# Fitting an antibody to a bacterial Acb2/Tad1 hairpin domain protein

This site on a bacterial Acb2/Tad1 hairpin domain-containing protein poses a mixed chemical problem. A glycine-rich loop offers mostly backbone, while the adjoining helix sets hydrophobic side chains among charges of both signs. The binder is an antibody Fv. All structures and binding effects here are computed, and none is measured.

Target: MSERKTEGSVCCESRPETEGEYRVGVSFNPGGNADVDLIKRMAANLIDAVGAAGKDHRCTAIAQTAFEEGAMWAVKSVTKPKRH

Starting Fv: VH: DVQLQESGPSLVKPSQTLSLTCSVTGDSVSLQSMSWIRKFPGNRLEYMGYVYENGDTKYNPSLKSRISITRDTSKNQYYLDLNSVTTEDTATYYCANGSQSYWGQGTLVTVSA VL: DIVLTQSPATLSVTPGNSVSLSCRASQSVNNFLHWYQQKSHESPRLLIKFADERMSGIPSRFSGSGSGTDFTLSINSVETEDFGMYFCQQLSLRTYTFGGGTKLEIK

H: and L: mark the binder's heavy and light chains, each numbered sequentially, and unprefixed residues belong to the target. Each step modifies the incumbent, the best design so far.

## Step 1

In the modelled complex, L:N31→R/L:L91→R binds less favorably than the starting design. L:N31 in CDR-L1 hydrogen-bonds to N45, and L:L91 in CDR-L3 rests against L38, but neither arginine finds a lasting partner. Added positive charge may sit poorly near R41.

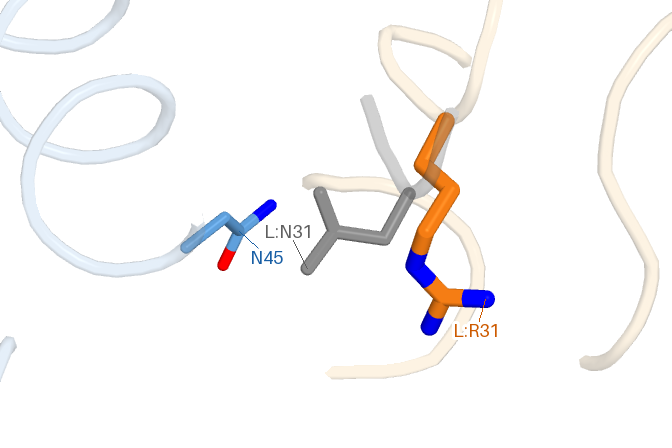
L:N31→R beside N45, with the old side chain gray, the new one orange and the target blue. These views use one predicted model apiece and draw its polar contacts as dashes; the description keeps to bonds found in a majority of the models.

## Step 2

H:Q32→I/L:L93→F moves predicted binding up. In CDR-H1, isoleucine lies against G31 as glutamine does. In CDR-L3, phenylalanine keeps leucine's contacts with D35, L38 and M42 and also reaches I39. Fuller coverage of this hydrophobic patch is a plausible cause, although either substitution could contribute. Both are carried forward.

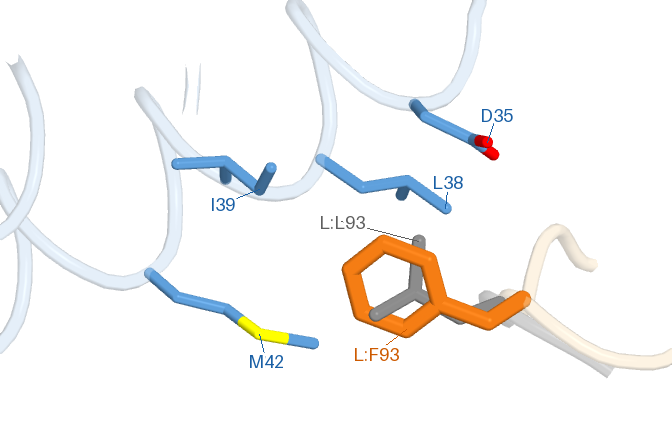
L:L93→F with D35, L38, I39 and M42.

## Step 3

When you introduce H:S99→N/L:L91→V, predicted affinity roughly holds. The CDR-H3 asparagine retains the backbone hydrogen bond to G32 and adds a bond to D37, while valine, like leucine, only grazes L38. However, the pose shifts and the salt bridge from H:K58 to D35 disappears, perhaps cancelling the gain. The incumbent stays.

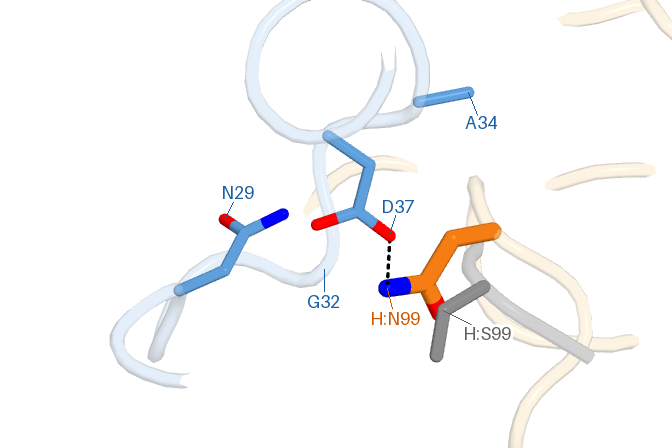
H:S99→N with N29, G32, A34 and D37.

## Step 4

The model estimates that H:S99→H/L:F50→D greatly diminishes binding. No reliable pose emerges, so the new contacts are unknown. In the incumbent, L:F50 in CDR-L2 lies against D37 and R41. Aspartate would remove that packing and might repel D37.

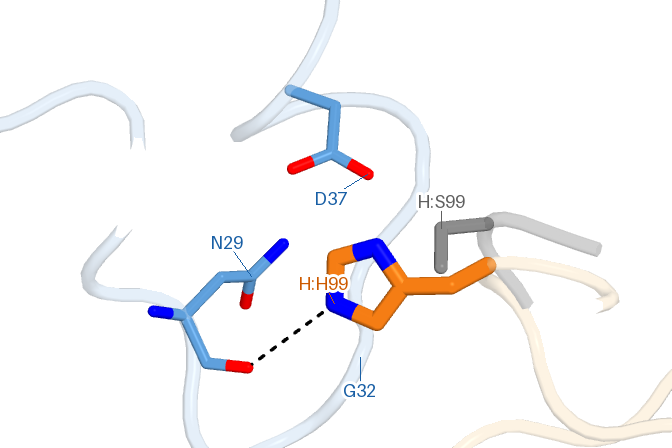
H:S99→H with N29, G32 and D37.

## Step 5

With H:Y50→M/L:F32→V, the Fv is predicted to bind more weakly than the incumbent. H:Y50 in CDR-H2 covers A34 and hydrogen-bonds to its backbone, whereas methionine lacks the hydroxyl and hardly reaches it. L:F32 in CDR-L1 spans L38, R41 and M42, but the smaller valine retains only L38. Either loss could matter.

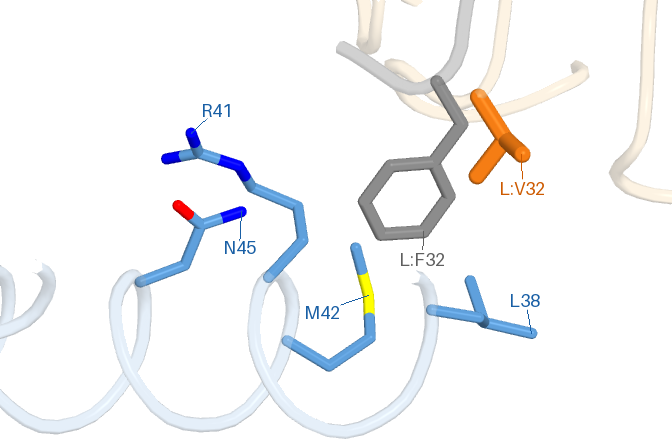
L:F32→V with L38, R41, M42 and N45.

## Step 6

The computed verdict on H:I32→D/L:L91→I is much worse binding. L:I91 gains contact with L38, but H:D32 scarcely meets G31. Hydrogen bonds from H:S33 to G31 and from H:S99 to G32 also vanish, suggesting that a carboxylate here unsettles the grip on the loop's backbone.

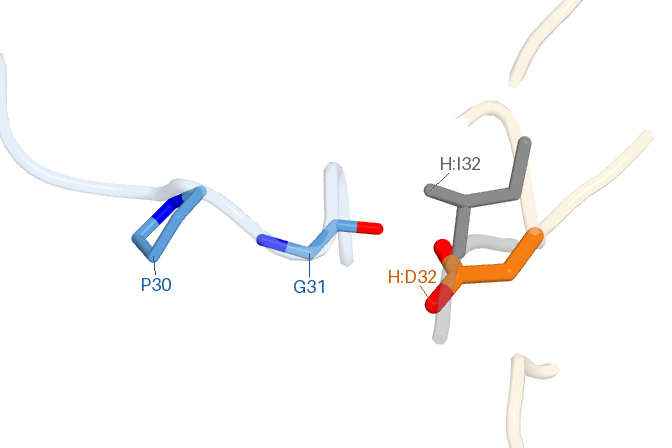
H:I32→D with P30 and G31.

## Step 7

In the modelled complex, H:L31→I/H:Y52→L binds far less favorably than the incumbent. Its pose is too uncertain to interpret. H:L31 in CDR-H1 only brushes G31, while H:Y52 in CDR-H2 lies against D35 and hydrogen-bonds to it. Leucine cannot supply that bond, which may explain the decline.

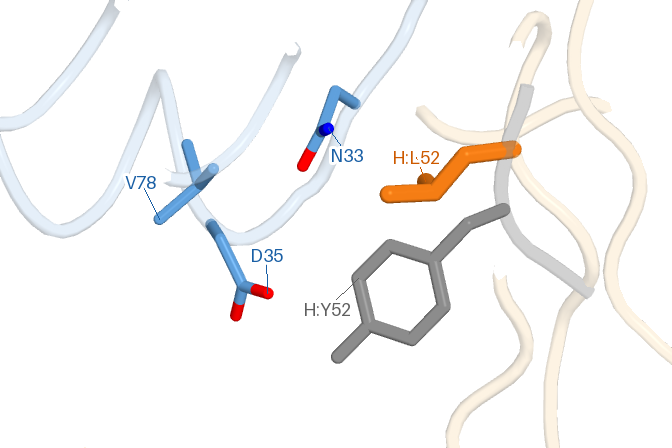
H:Y52→L with N33, D35 and V78.

## Step 8

H:Y50→M/L:F50→Y sends predicted binding down. Methionine again gives up the hydrogen bond to A34, and L:Y50 keeps contact with R41 but loses D37. Bonds to the G32 backbone also disappear. The parallel with step 5 casts suspicion on the methionine without isolating it.

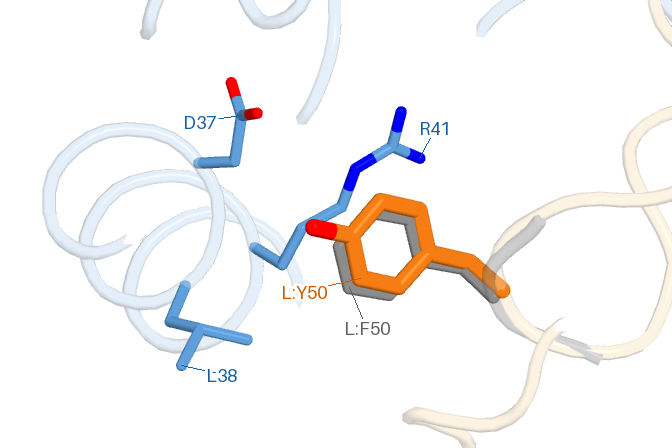
L:F50→Y with D37, L38 and R41.

## Step 9

When you introduce H:S99→N/L:E53→V, predicted affinity rises. Asparagine preserves the backbone bond to G32, fits against G32 and A34, and hydrogen-bonds to D37. In CDR-L2, valine surrenders glutamate's salt bridges to R15 and R41 but removes a negative charge near E21. The like-charge pairing of framework L:K49 with R41 also goes.

Unlike in step 3, H:K58 keeps its bridge to D35, so asparagine's value may depend on its companion substitution. Both substitutions enter the incumbent.

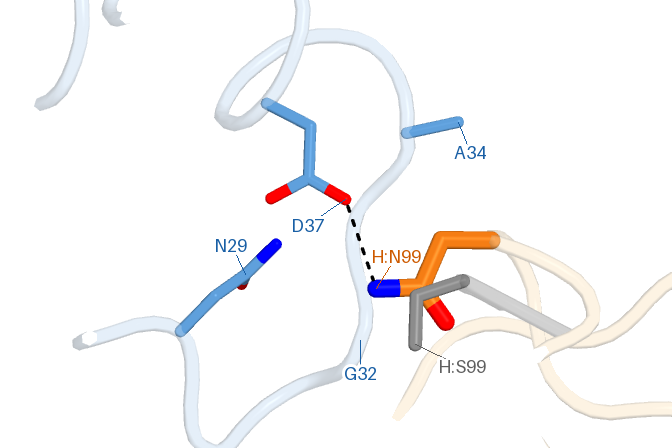
H:S99→N among N29, G32, A34 and D37.

## Step 10

The model estimates that L:R94→E/L:Y96→W diminishes binding. Both lie in CDR-L3, where neither L:R94 nor its replacement holds a target contact. Tryptophan presses against A34, which tyrosine only skims, but H:K58 loses its bridge to D35. The larger ring may disturb that pairing.

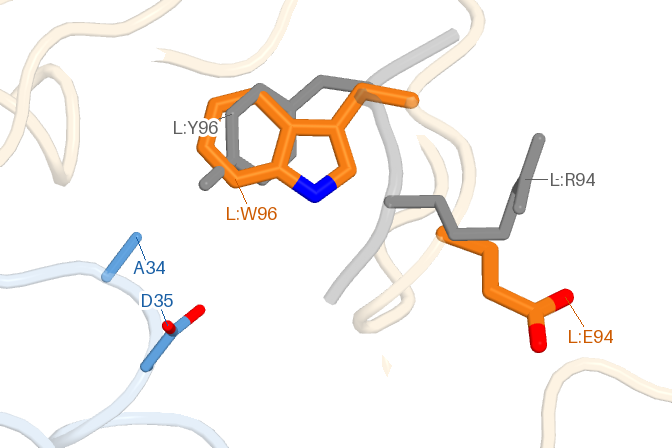
L:Y96→W and L:R94→E with A34 and D35.

## Step 11

With H:S30→T/L:Y96→W, the Fv is expected to bind more weakly than the incumbent. Neither serine nor threonine at this CDR-H1 position engages the target. Tryptophan again meets A34, while D35 loses both H:K58 and L:F93. The recurrence strengthens the inference that tryptophan is too bulky here.

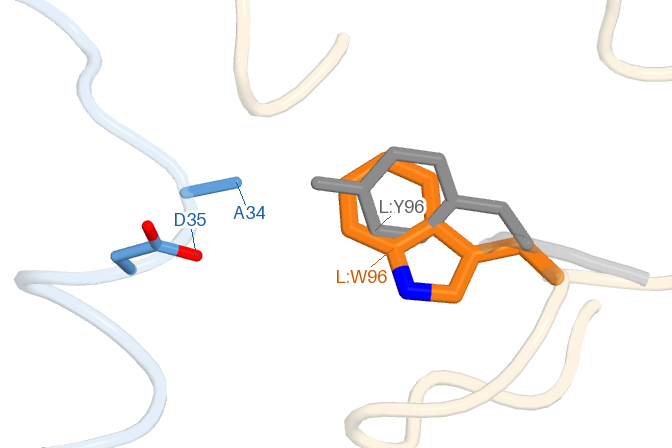
L:Y96→W with A34 and D35.

## Step 12

The computed verdict on H:S30→T/H:S101→R is essentially steady binding. These CDR-H1 and CDR-H3 positions make no persistent target contact before or after substitution, which probably explains their tolerance. Neither change is kept.

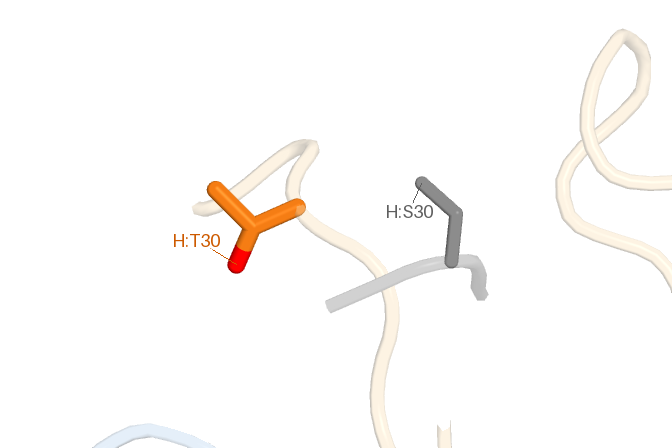
H:S30→T, with the old binder overlaid on the new pose and no target residue near enough to draw.

## Step 13

In the modelled complex, H:V29→I/L:N31→E binds about as favorably as the incumbent, which stays. The CDR-H1 position has no stable target contact in either form. Glutamate preserves asparagine's contact with R41 and hydrogen bond to N45, so an acid appears tolerable here, although H:S33 loses a bond to G31.

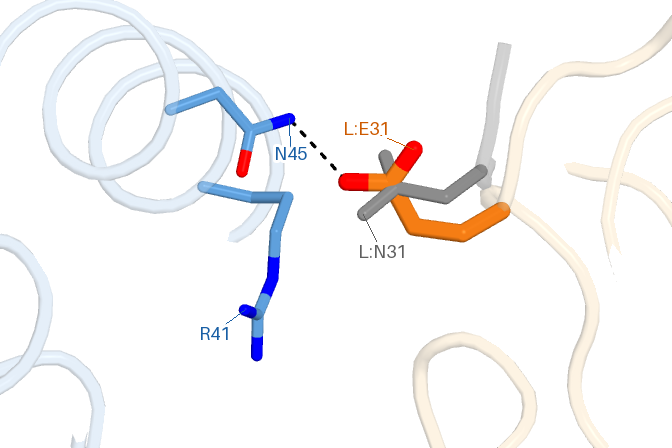
L:N31→E with R41 and N45.

## Step 14

H:Y52→T/L:N31→K sends predicted binding sharply down. Threonine loses tyrosine's hold on D35 and merely brushes N33. Lysine abandons R41 and N45, perhaps through the repulsion suspected in step 1. H:S33 also loses bonds to the loop, and new hydrogen bonds elsewhere apparently fail to compensate.

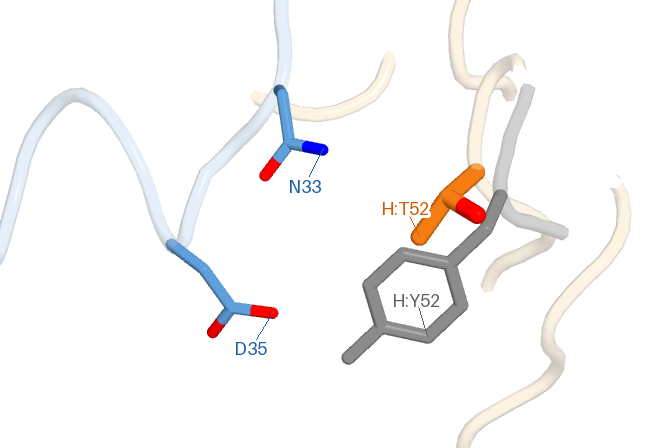
H:Y52→T with N33 and D35.

## Step 15

When you introduce H:I32→Q/H:S33→W, predicted affinity falls steeply. The variant cannot be placed with confidence. Glutamine restores a starting residue that, like isoleucine, contacts G31, so tryptophan is the likelier cause. The small H:S33 hydrogen-bonds to the backbone of G31, G32 and N33, and an indole probably cannot fit so close.

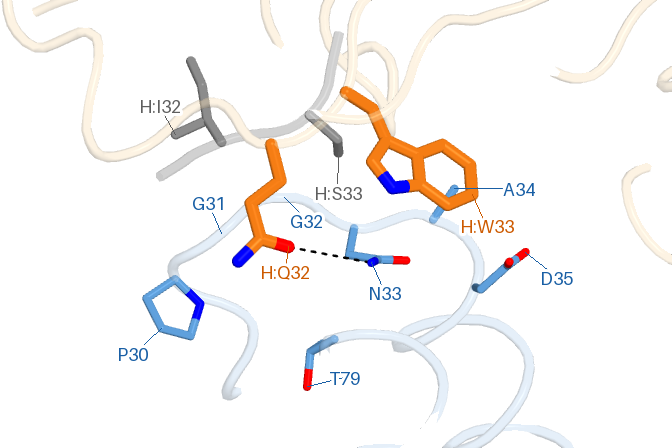
H:S33→W and H:I32→Q with the P30 to D35 segment and T79.

## Step 16

The model estimates that H:N54→Y/L:F93→D greatly diminishes binding. In CDR-H2, tyrosine trades contact with K82 for T79 and P81. Aspartate forfeits all of phenylalanine's packing against D35, L38, I39 and M42. A carboxylate seems ill suited to a hydrophobic patch bordered by an acid, though the two effects cannot be separated.

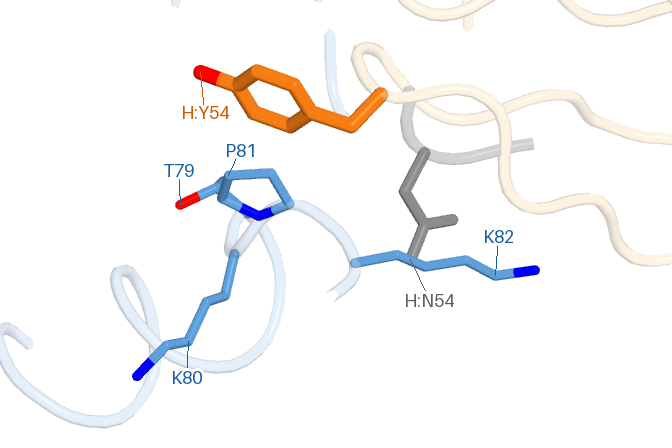
H:N54→Y with T79, K80, P81 and K82.

## Step 17

With H:N99→K/L:F50→R, the Fv is predicted to bind far more weakly than the incumbent. No trustworthy pose is available to explain why. The substitutions remove an amide suited to bonding with D37 and a ring that covers D37 and R41, and the arginine might also repel R41.

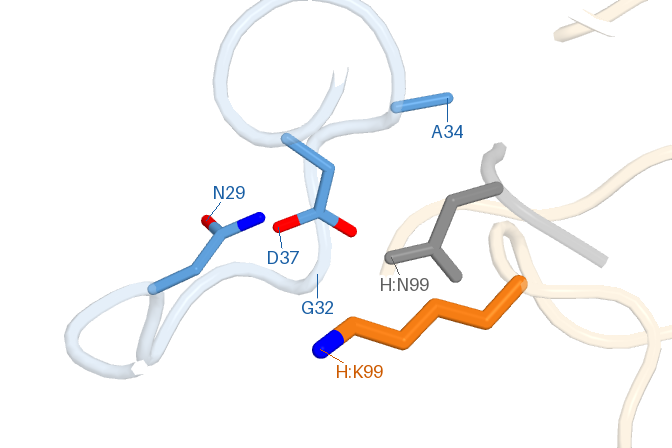
H:N99→K with N29, G32, A34 and D37.

## What this target wants

The best design is the step 9 incumbent, H:Q32→I/H:S99→N/L:E53→V/L:L93→F. It is predicted to bind far better than the starting Fv, with moderate confidence in its interface.

Final Fv: VH: DVQLQESGPSLVKPSQTLSLTCSVTGDSVSLISMSWIRKFPGNRLEYMGYVYENGDTKYNPSLKSRISITRDTSKNQYYLDLNSVTTEDTATYYCANGNQSYWGQGTLVTVSA VL: DIVLTQSPATLSVTPGNSVSLSCRASQSVNNFLHWYQQKSHESPRLLIKFADVRMSGIPSRFSGSGSGTDFTLSINSVETEDFGMYFCQQLSFRTYTFGGGTKLEIK

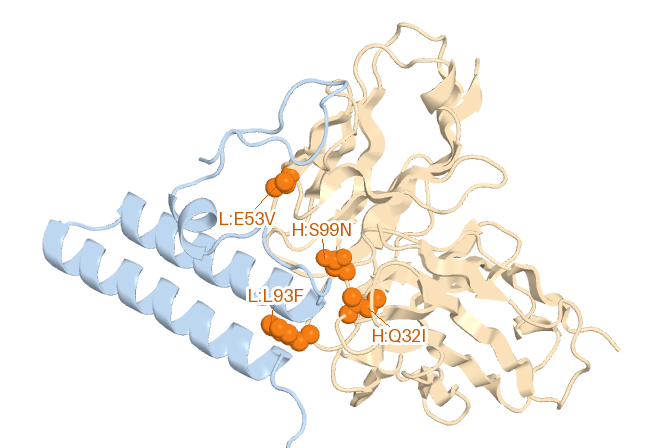
The final complex, with the target pale blue, the binder pale orange and the substituted side chains as orange spheres.

Because substitutions come in pairs, preferences at single positions remain inferences. At the glycine-rich loop, the predictions favor an uncharged side chain such as H:I32, a small hydrogen-bonding H:S33, and the amide of H:N99 reaching D37. Where the helix begins, they favor the rings and hydroxyls of H:Y50 and H:Y52 against A34 and D35, flanked by salt bridges from H:K58 to D35 and H:D56 to K82.

Along the helix, they favor aromatic packing by L:F32, L:F50 and L:F93, with an amide or acid in the place of L:N31 bonding to N45. Neutral L:V53 appears to suit the mixed charges nearby.

The predictions argue against acids replacing H:I32 or L:F93, either charge replacing L:F50, bases replacing L:N31, and tryptophan replacing H:S33 or L:Y96. They also favor keeping the bonds to the loop backbone and D35 over adding contacts at their expense.